Residue replacements in a nanobody designed against a fungal carrier domain

The target was the carrier domain of nonribosomal peptide synthetase 7 from Gibberella zeae. The site was a mostly helical surface that mixed charged and polar side chains with a few hydrophobic ones.

Target sequence: VPQTRIGKKLQQLWAEVLSVKVDSIGSQDHFTRLGGDSLAAMKLVASARQVGLELSVTSIFTYPVLEDCARILEADQ

Starting nanobody (VHH): QVQLQESGGGLVQAGGSLRLSCAASGSTISKYMTTWYRQAPGKQREWVATMLSTGIIFYASSVEGRFTLSRDNAKNTVYLQMNSLKPEDTAVYYCNLLKGLVPYWGQGTQVTVSS

The predicted pose of the binder on its target:
């Protein structure tokens, strides 16, 4: 379960993009193992921008574990 | 085909309230993320608030506690209730709907908060 404000935002965005229940997404879950592909990653980038987060497709696949991706976004503040 | 119409802007004294509306046609607003942005003259566009298709809402820190986002699915409309308005809230407010990868924008509605 994500612990930070950005991690919780990211969990909600993954649920939206992957069409899965938010409660099924834990901090150690992996984007591609939950069904995330190139199209889903592009949707995640567009969706993140809408809530003030800057992601790239590259960063999603470099850091596909939710907690790791959230940590990267927190560092770029 | 998708069209967004903002309304409800105007001139208000500091401390006052306004409710902005964003009426959509050509798409069902509850299926997609809807976002309010604002832009003051000479400044970059600033994110204000977003509602996910699930109804979960995120606010920018500058407006949290003062602005409330809501949705009326029967009217296909999103509302931004703005309370405790400050001169710094003066801007053109834009409604956005993200359908897949394609953003759709309204024309904007002017909000002016006088001191």
């Amino acid at each position: 379960v994500p612990q930070t404000r950005i991690g919780k935002k990211l969990q909600q965005l993954w649920a939206e993009v992957l069409s899965v229940k938010v409660d099924s997404i834990g901090s150690q879950d992996h984007f591609t193992r939950l069904g995330g592909d190139s199209l889903a990653a592009m949707k995640l980038v567009a969706s993140a921008r809408q809530v003030g987060l800057e992601l790239s497709v590259t960063s999603i696949f470099t850091y596909p574990v939710l907690e790791d991706c959230a940590r990267i976004l927190e560092a770029d503040q | 085909q998708v069209q967004l119409q903002e309304s409800g802007g105007g001139l208000v004294q500091a401390g006052g309230s306004l409710r902005l509306s964003c009426a959509a046609s050509g798409s069902t607003i509850s299926k997609y993320m809807t976002t309010w942005y604002r832009q003051a003259p000479g400044k970059q566009r600033e994110w204000v608030a977003t509602m996910l298709s699930t109804g979960i809402i995120f606010y920018a820190s500058s407006v949290e506690g003062r602005f409330t986002l809501s949705r009326d699915n029967a009217k296909n409309t999103v509302y931004l209730q703005m309370n405790s308005l400050k001169p710094e809230d003066t801007a053109v407010y834009y409604c956005n709907l993200l359908k897949g990868l394609v953003p759709y924008w309204g024309q904007g509605t002017q909000v002016t908060v006088s001191s």

All structures and binding outcomes came from computation, and none was measured. Residues were numbered sequentially along each chain, without an antibody scheme.

In the starting model, target Gln50 formed hydrogen bonds with binder Thr35, Tyr37 and Asn96 and, through its backbone, with binder Trp47 and Thr50. CDR2 lay against target Lys9, Gln12, Glu16 and Val51, while CDR3 reached target Met42, Lys43 and Ala46. Each variant was made from and compared with the parent sequence, meaning the best design up to that point.

(1) L98F replaced a CDR3 leucine that rested against target Ala46 and Gln50. It was a predicted loss for binding and was not kept. The variant could not be placed reliably on the target, but the larger, rigid ring may have fitted poorly so close to the helix.

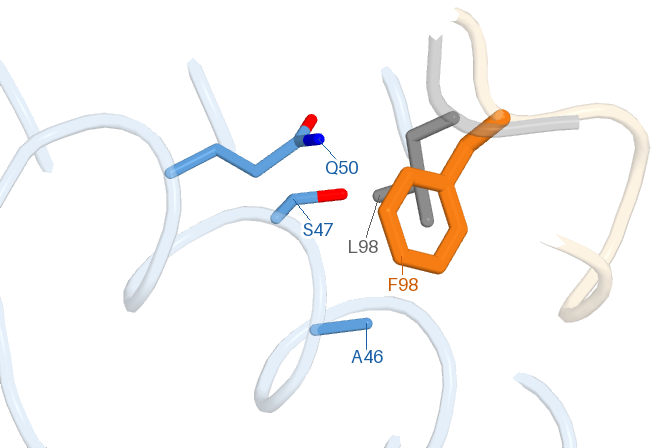
L98F beside target Ala46, Ser47 and Gln50, with the old side chain gray, the new one orange and target residues blue. In every panel, a dashed line is a polar contact in that particular model; the text counts only contacts that most of the models share.

(2) M33I+I56V+P103Q altered all three CDRs. Binder Met33 had contacted target Glu16, Ser47 and Gln50, Ile56 had met target Gln12, and Pro103 had lacked a steady partner. In this variant, predicted recognition of the target was improved over the parent sequence, and all three replacements were carried forward. Ile33 retained Glu16 and Gln50 but lost Ser47, Val56 still met Gln12, and Gln103 grazed Gln50. Binder Thr50 gained packing against target Gln50, while binder Ser53 lost its backbone hydrogen bond to target Glu16. More compact hydrophobic side chains may have seated the binder better, although no single replacement could be credited.

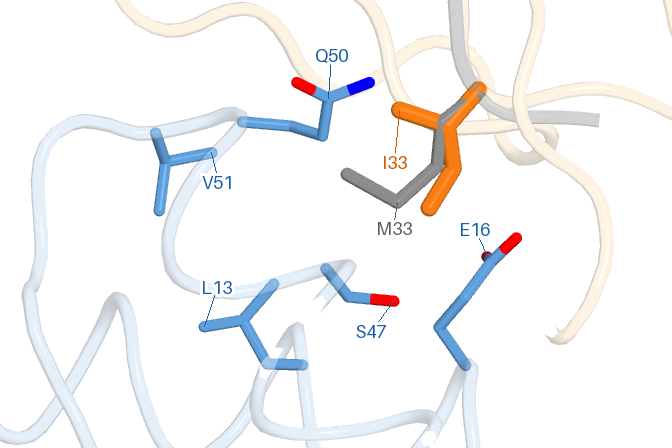
M33I among target Leu13, Glu16, Ser47, Gln50 and Val51.

(3) T50Y+S53N changed two hydroxyl residues in CDR2. Binder Thr50 had hydrogen-bonded to the backbone of target Gln50 and packed against Gln50 and Val51, and Ser53 had hydrogen-bonded to target Glu16. Swapped into the parent sequence, the pair severely impaired modelled binding and was discarded. No dependable complex emerged. Tyrosine was probably too bulky for the threonine's place, though asparagine could also have disturbed the bond to Glu16.

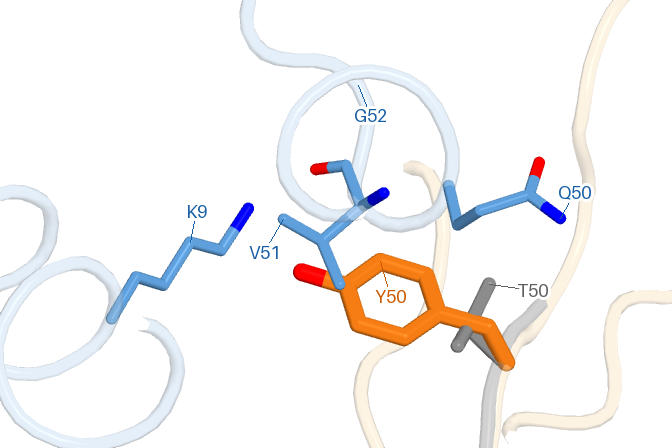
T50Y laid onto the parent's pose, with target Lys9, Gln50, Val51 and Gly52.

(4) V56H+L98G replaced the CDR2 valine next to target Gln12 and the CDR3 leucine against target Ala46 and Gln50. The combination was predicted to strongly disfavor complex formation and was dropped. Its contacts remained uncertain. Glycine presumably left a gap and loosened CDR3, but its effect could not be separated from that of the larger, more polar histidine.

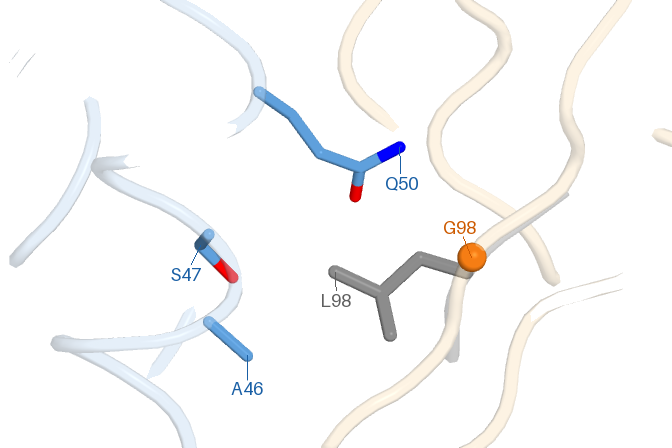
L98G beside target Ala46, Ser47 and Gln50.

(5) G100R put arginine in place of a CDR3 glycine that only brushed target Lys43 and Ala46. In this variant, computed recognition of the target was far poorer, and the glycine stayed. No trustworthy pose was obtained. Repulsion from Lys43 was possible, but so were simple crowding and the loss of a loop conformation that depended on glycine.

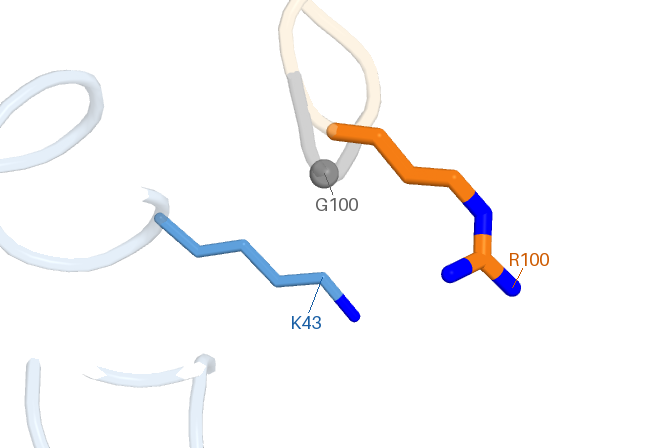
G100R near target Lys43.

(6) G100D+L101G changed the same glycine along with its neighbor, Leu101, which lay against target Met42 and Lys43. The pair was a large predicted loss for binding and was rejected. The binder's position was poorly defined. Any attraction between aspartate and Lys43 was apparently outweighed, perhaps by removal of the leucine's hydrophobic surface or by strain from a side chain at position 100.

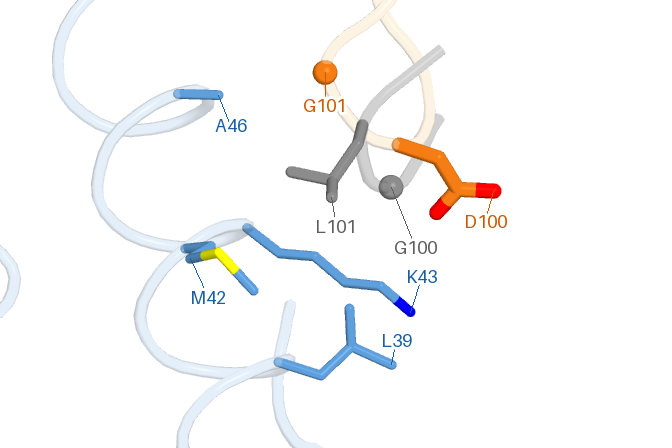
G100D+L101G with target Leu39, Met42, Lys43 and Ala46.

(7) I33S+F58Y introduced hydroxyl groups at two packing positions. Ile33 in CDR1 had touched target Glu16 and Gln50, and Phe58 in CDR2 had spanned target Lys9, Gln12 and Val51. In this variant, predicted recognition was much poorer than in the parent sequence, which was retained. The new contacts could not be assigned. Serine may have offered too little nonpolar surface, or the tyrosine hydroxyl may have been buried without a hydrogen-bond partner.

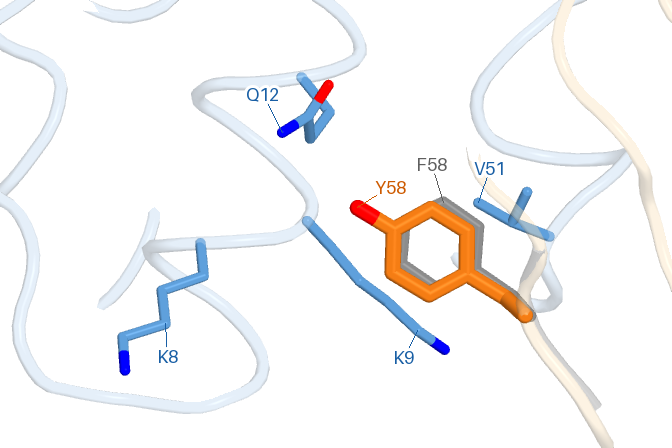
F58Y among target Lys8, Lys9, Gln12 and Val51.

(8) T50R+G100E placed long, charged side chains at binder Thr50, which had engaged target Gln50 and Val51, and at Gly100, which had skimmed target Lys43 and Ala46. Introduced into the parent sequence, the changes sharply impaired predicted binding and were not adopted. The modelling gave no reliable arrangement. Like tyrosine earlier, arginine may have overfilled position 50. Position 100 had now carried both charges in much poorer variants, hinting that size or backbone shape mattered there, though only G100R had been tested alone.

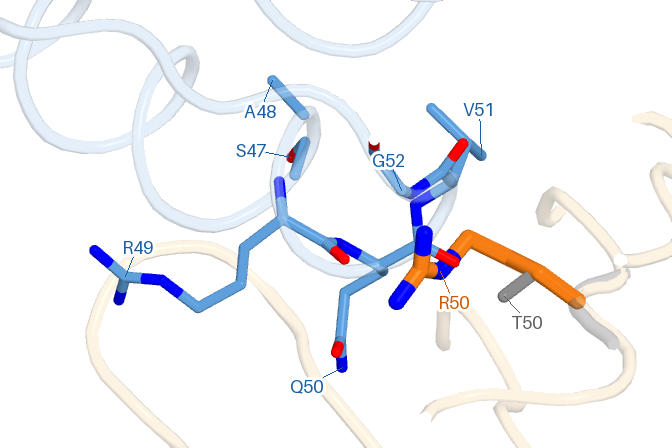
T50R laid onto the parent's pose, beside target Ser47 through Gly52.

(9) T54S+Y59D altered two peripheral CDR2 residues, Thr54 in glancing contact with target Glu16 and Tyr59 with target Arg5. The pair was predicted to favor complex formation, and the variant became the parent sequence. Ser54 lightly touched target Gln12 and Glu16, and Asp59 made no persistent contact. These contacts did not explain the gain. Longer-range attraction between Asp59 and target Arg5 or Lys9 was conceivable, but the aspartate formed no steady salt bridge.

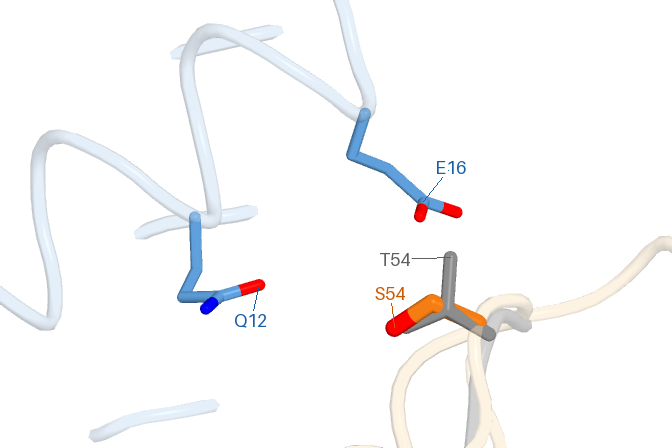
T54S near target Gln12 and Glu16.

(10) T35S removed a methyl group from the CDR1 threonine that hydrogen-bonded to target Gln50. In this variant, modelled recognition of the target was better, and the replacement was carried forward. Ser35 preserved the hydrogen bond, and binder Tyr37, in the framework, now packed against Gln50 as well as bonding to it. The smaller side chain probably let the glutamine settle against the aromatic ring while keeping its hydroxyl partner.

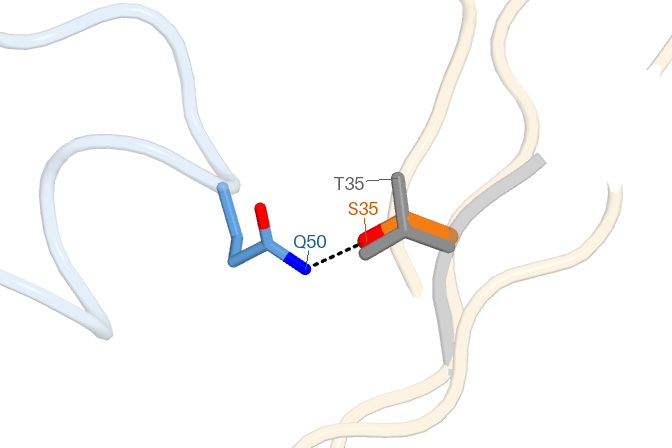
T35S beside target Gln50.

(11) S53D+L101E put acidic residues at binder Ser53, a hydrogen-bond partner of target Glu16, and at Leu101, which covered target Met42 and Lys43. The combination was a major loss for predicted binding and was set aside. No convincing complex was found. Aspartate would have exchanged a hydrogen-bond donor for a like charge next to Glu16, and glutamate would have been a poor match for nonpolar Met42. Either could have accounted for the loss.

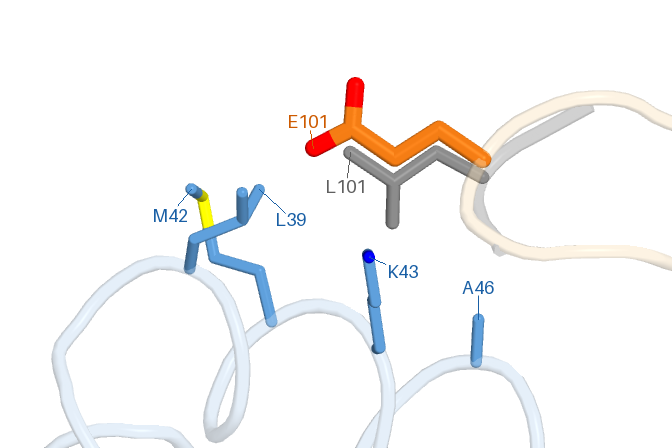
L101E laid onto the parent's pose, with target Leu39, Met42, Lys43 and Ala46.

(12) I33P replaced the CDR1 isoleucine, which by this stage packed only against target Glu16. In the I33P variant, computed recognition was far poorer than in the parent sequence, so isoleucine was kept. Pro33 scarcely reached Glu16, although binder Ser53 regained its backbone hydrogen bond to that residue. The recovered bond evidently did not compensate. The cost may have come from reduced packing or from proline's constraint on the backbone.

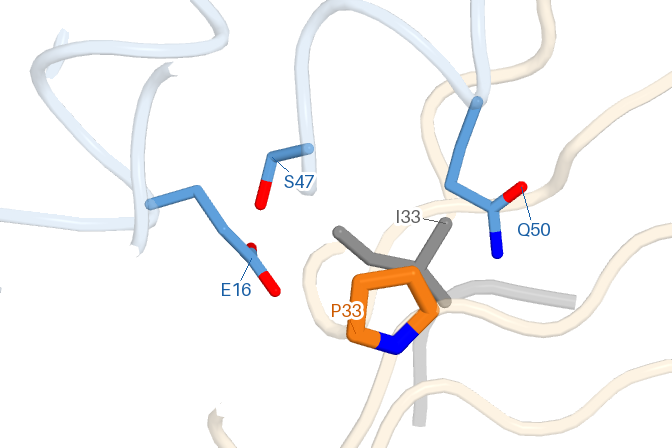
I33P with target Glu16, Ser47 and Gln50.

(13) I33E put a carboxylate at the same position, where isoleucine lay against target Glu16. Swapped into the parent sequence, it greatly impaired expected binding and was discarded. Its placement was uncertain, but repulsion between the two glutamates was plausible. Together with the serine and proline variants, the result suggested that position 33 needed a sizeable nonpolar side chain on an unconstrained backbone.

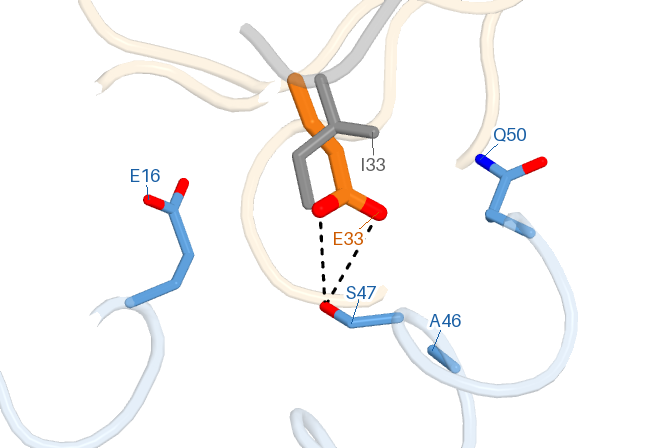
I33E with target Glu16, Ala46, Ser47 and Gln50.

(14) K31E reversed the charge of a CDR1 lysine that had no lasting contact with the target. It was predicted to leave complex formation essentially unaffected, and the parent sequence stood. Glu31 likewise found no steady partner, so this position probably lay too far from the target for its charge to matter much.

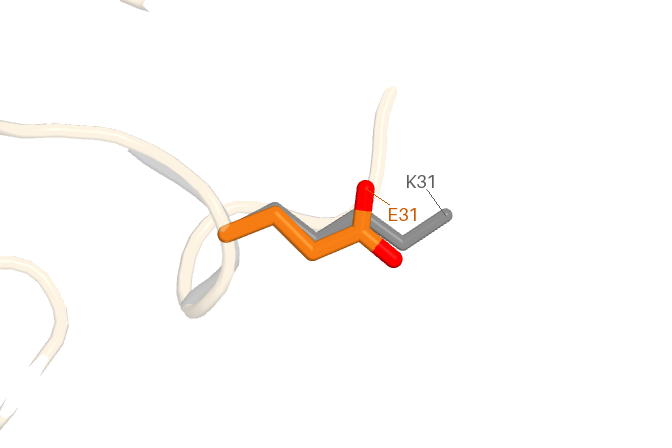
K31E, with no target residue close enough to be drawn.

(15) S35Q+F58R+Q103L changed one residue in each CDR. Binder Ser35 had hydrogen-bonded to target Gln50, Phe58 had rested on target Lys9, Gln12 and Val51, and Gln103 had just reached Gln50. In this variant, predicted recognition was much poorer, and none of the replacements was kept. The pose could not be established. Glutamine at position 35 may have crowded target Gln50, while arginine would have traded aromatic packing for a positive charge near target Lys9. The individual contributions were unresolved.

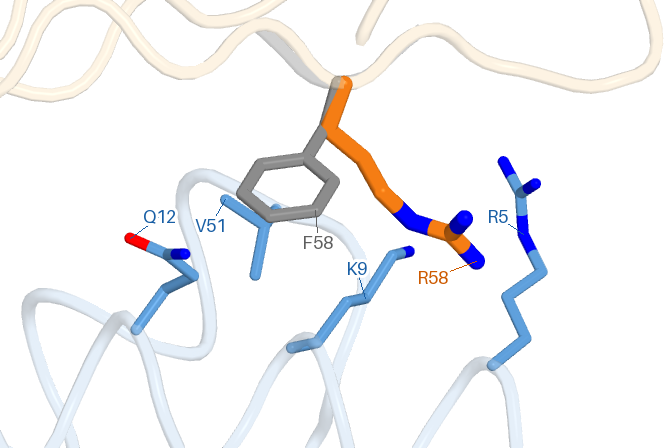
F58R laid onto the parent's pose, with target Arg5, Lys9, Gln12 and Val51.

(16) L52M+L98I+L101T replaced three binder leucines: Leu52 in CDR2 against target Gln12, and in CDR3, Leu98 against target Ala46 and Gln50 and Leu101 against target Met42 and Lys43. The set was a large computed loss for binding and was not retained. No well-defined complex resulted. Isoleucine and threonine branch closer to the backbone than leucine, and methionine is more flexible, so shape may have mattered along with the hydrophobic surface lost at position 101.

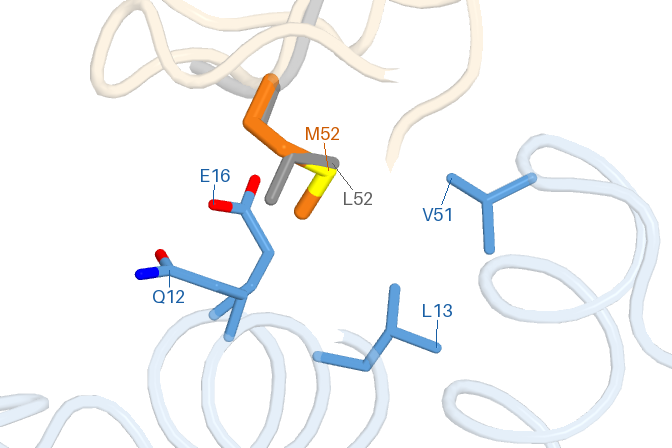
L52M laid onto the parent's pose, with target Gln12, Leu13, Glu16 and Val51.

The best design overall was variant 10, which carried M33I+T35S+T54S+I56V+Y59D+P103Q. Its predicted binding was far better than that of the starting nanobody, and its interface was modelled with moderate confidence.

Final sequence: QVQLQESGGGLVQAGGSLRLSCAASGSTISKYITSWYRQAPGKQREWVATMLSSGVIFDASSVEGRFTLSRDNAKNTVYLQMNSLKPEDTAVYYCNLLKGLVQYWGQGTQVTVSS

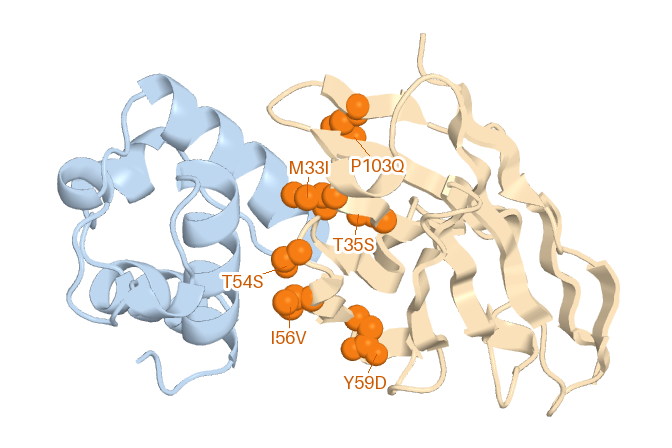
The whole final complex, with the target pale blue, the binder pale orange and side chains that differ from the start as orange spheres.

The predictions favored a binder that enclosed target Gln50, with hydrogen bonds from binder Ser35, Tyr37 and Asn96 and bonds to its backbone from binder Trp47 and Thr50. Small hydroxyl side chains suited binder positions 35 and 50, and T35S was the only gain traced to a single replacement. Around this center, the preferred binder residues were mostly hydrophobic: Ile33 against target Glu16, Leu52 and Val56 against Gln12, Phe58 across Lys9, Gln12 and Val51, and Leu98 and Leu101 along the helix from Met42 to Gln50. Binder Ser53 supplied a neutral hydrogen-bond partner for Glu16, and position 100 was best left as glycine.

Single replacements were predicted to be unfavorable when they put proline or glutamate at binder position 33, phenylalanine at 98 or arginine at 100. Combined replacements argued, less directly, against bulk at 35 and 50, an acid at 53, added polarity at 58, and giving up either CDR3 leucine. Although the site carried several charges, the models favored close nonpolar packing and neutral hydrogen bonds at the main contact positions.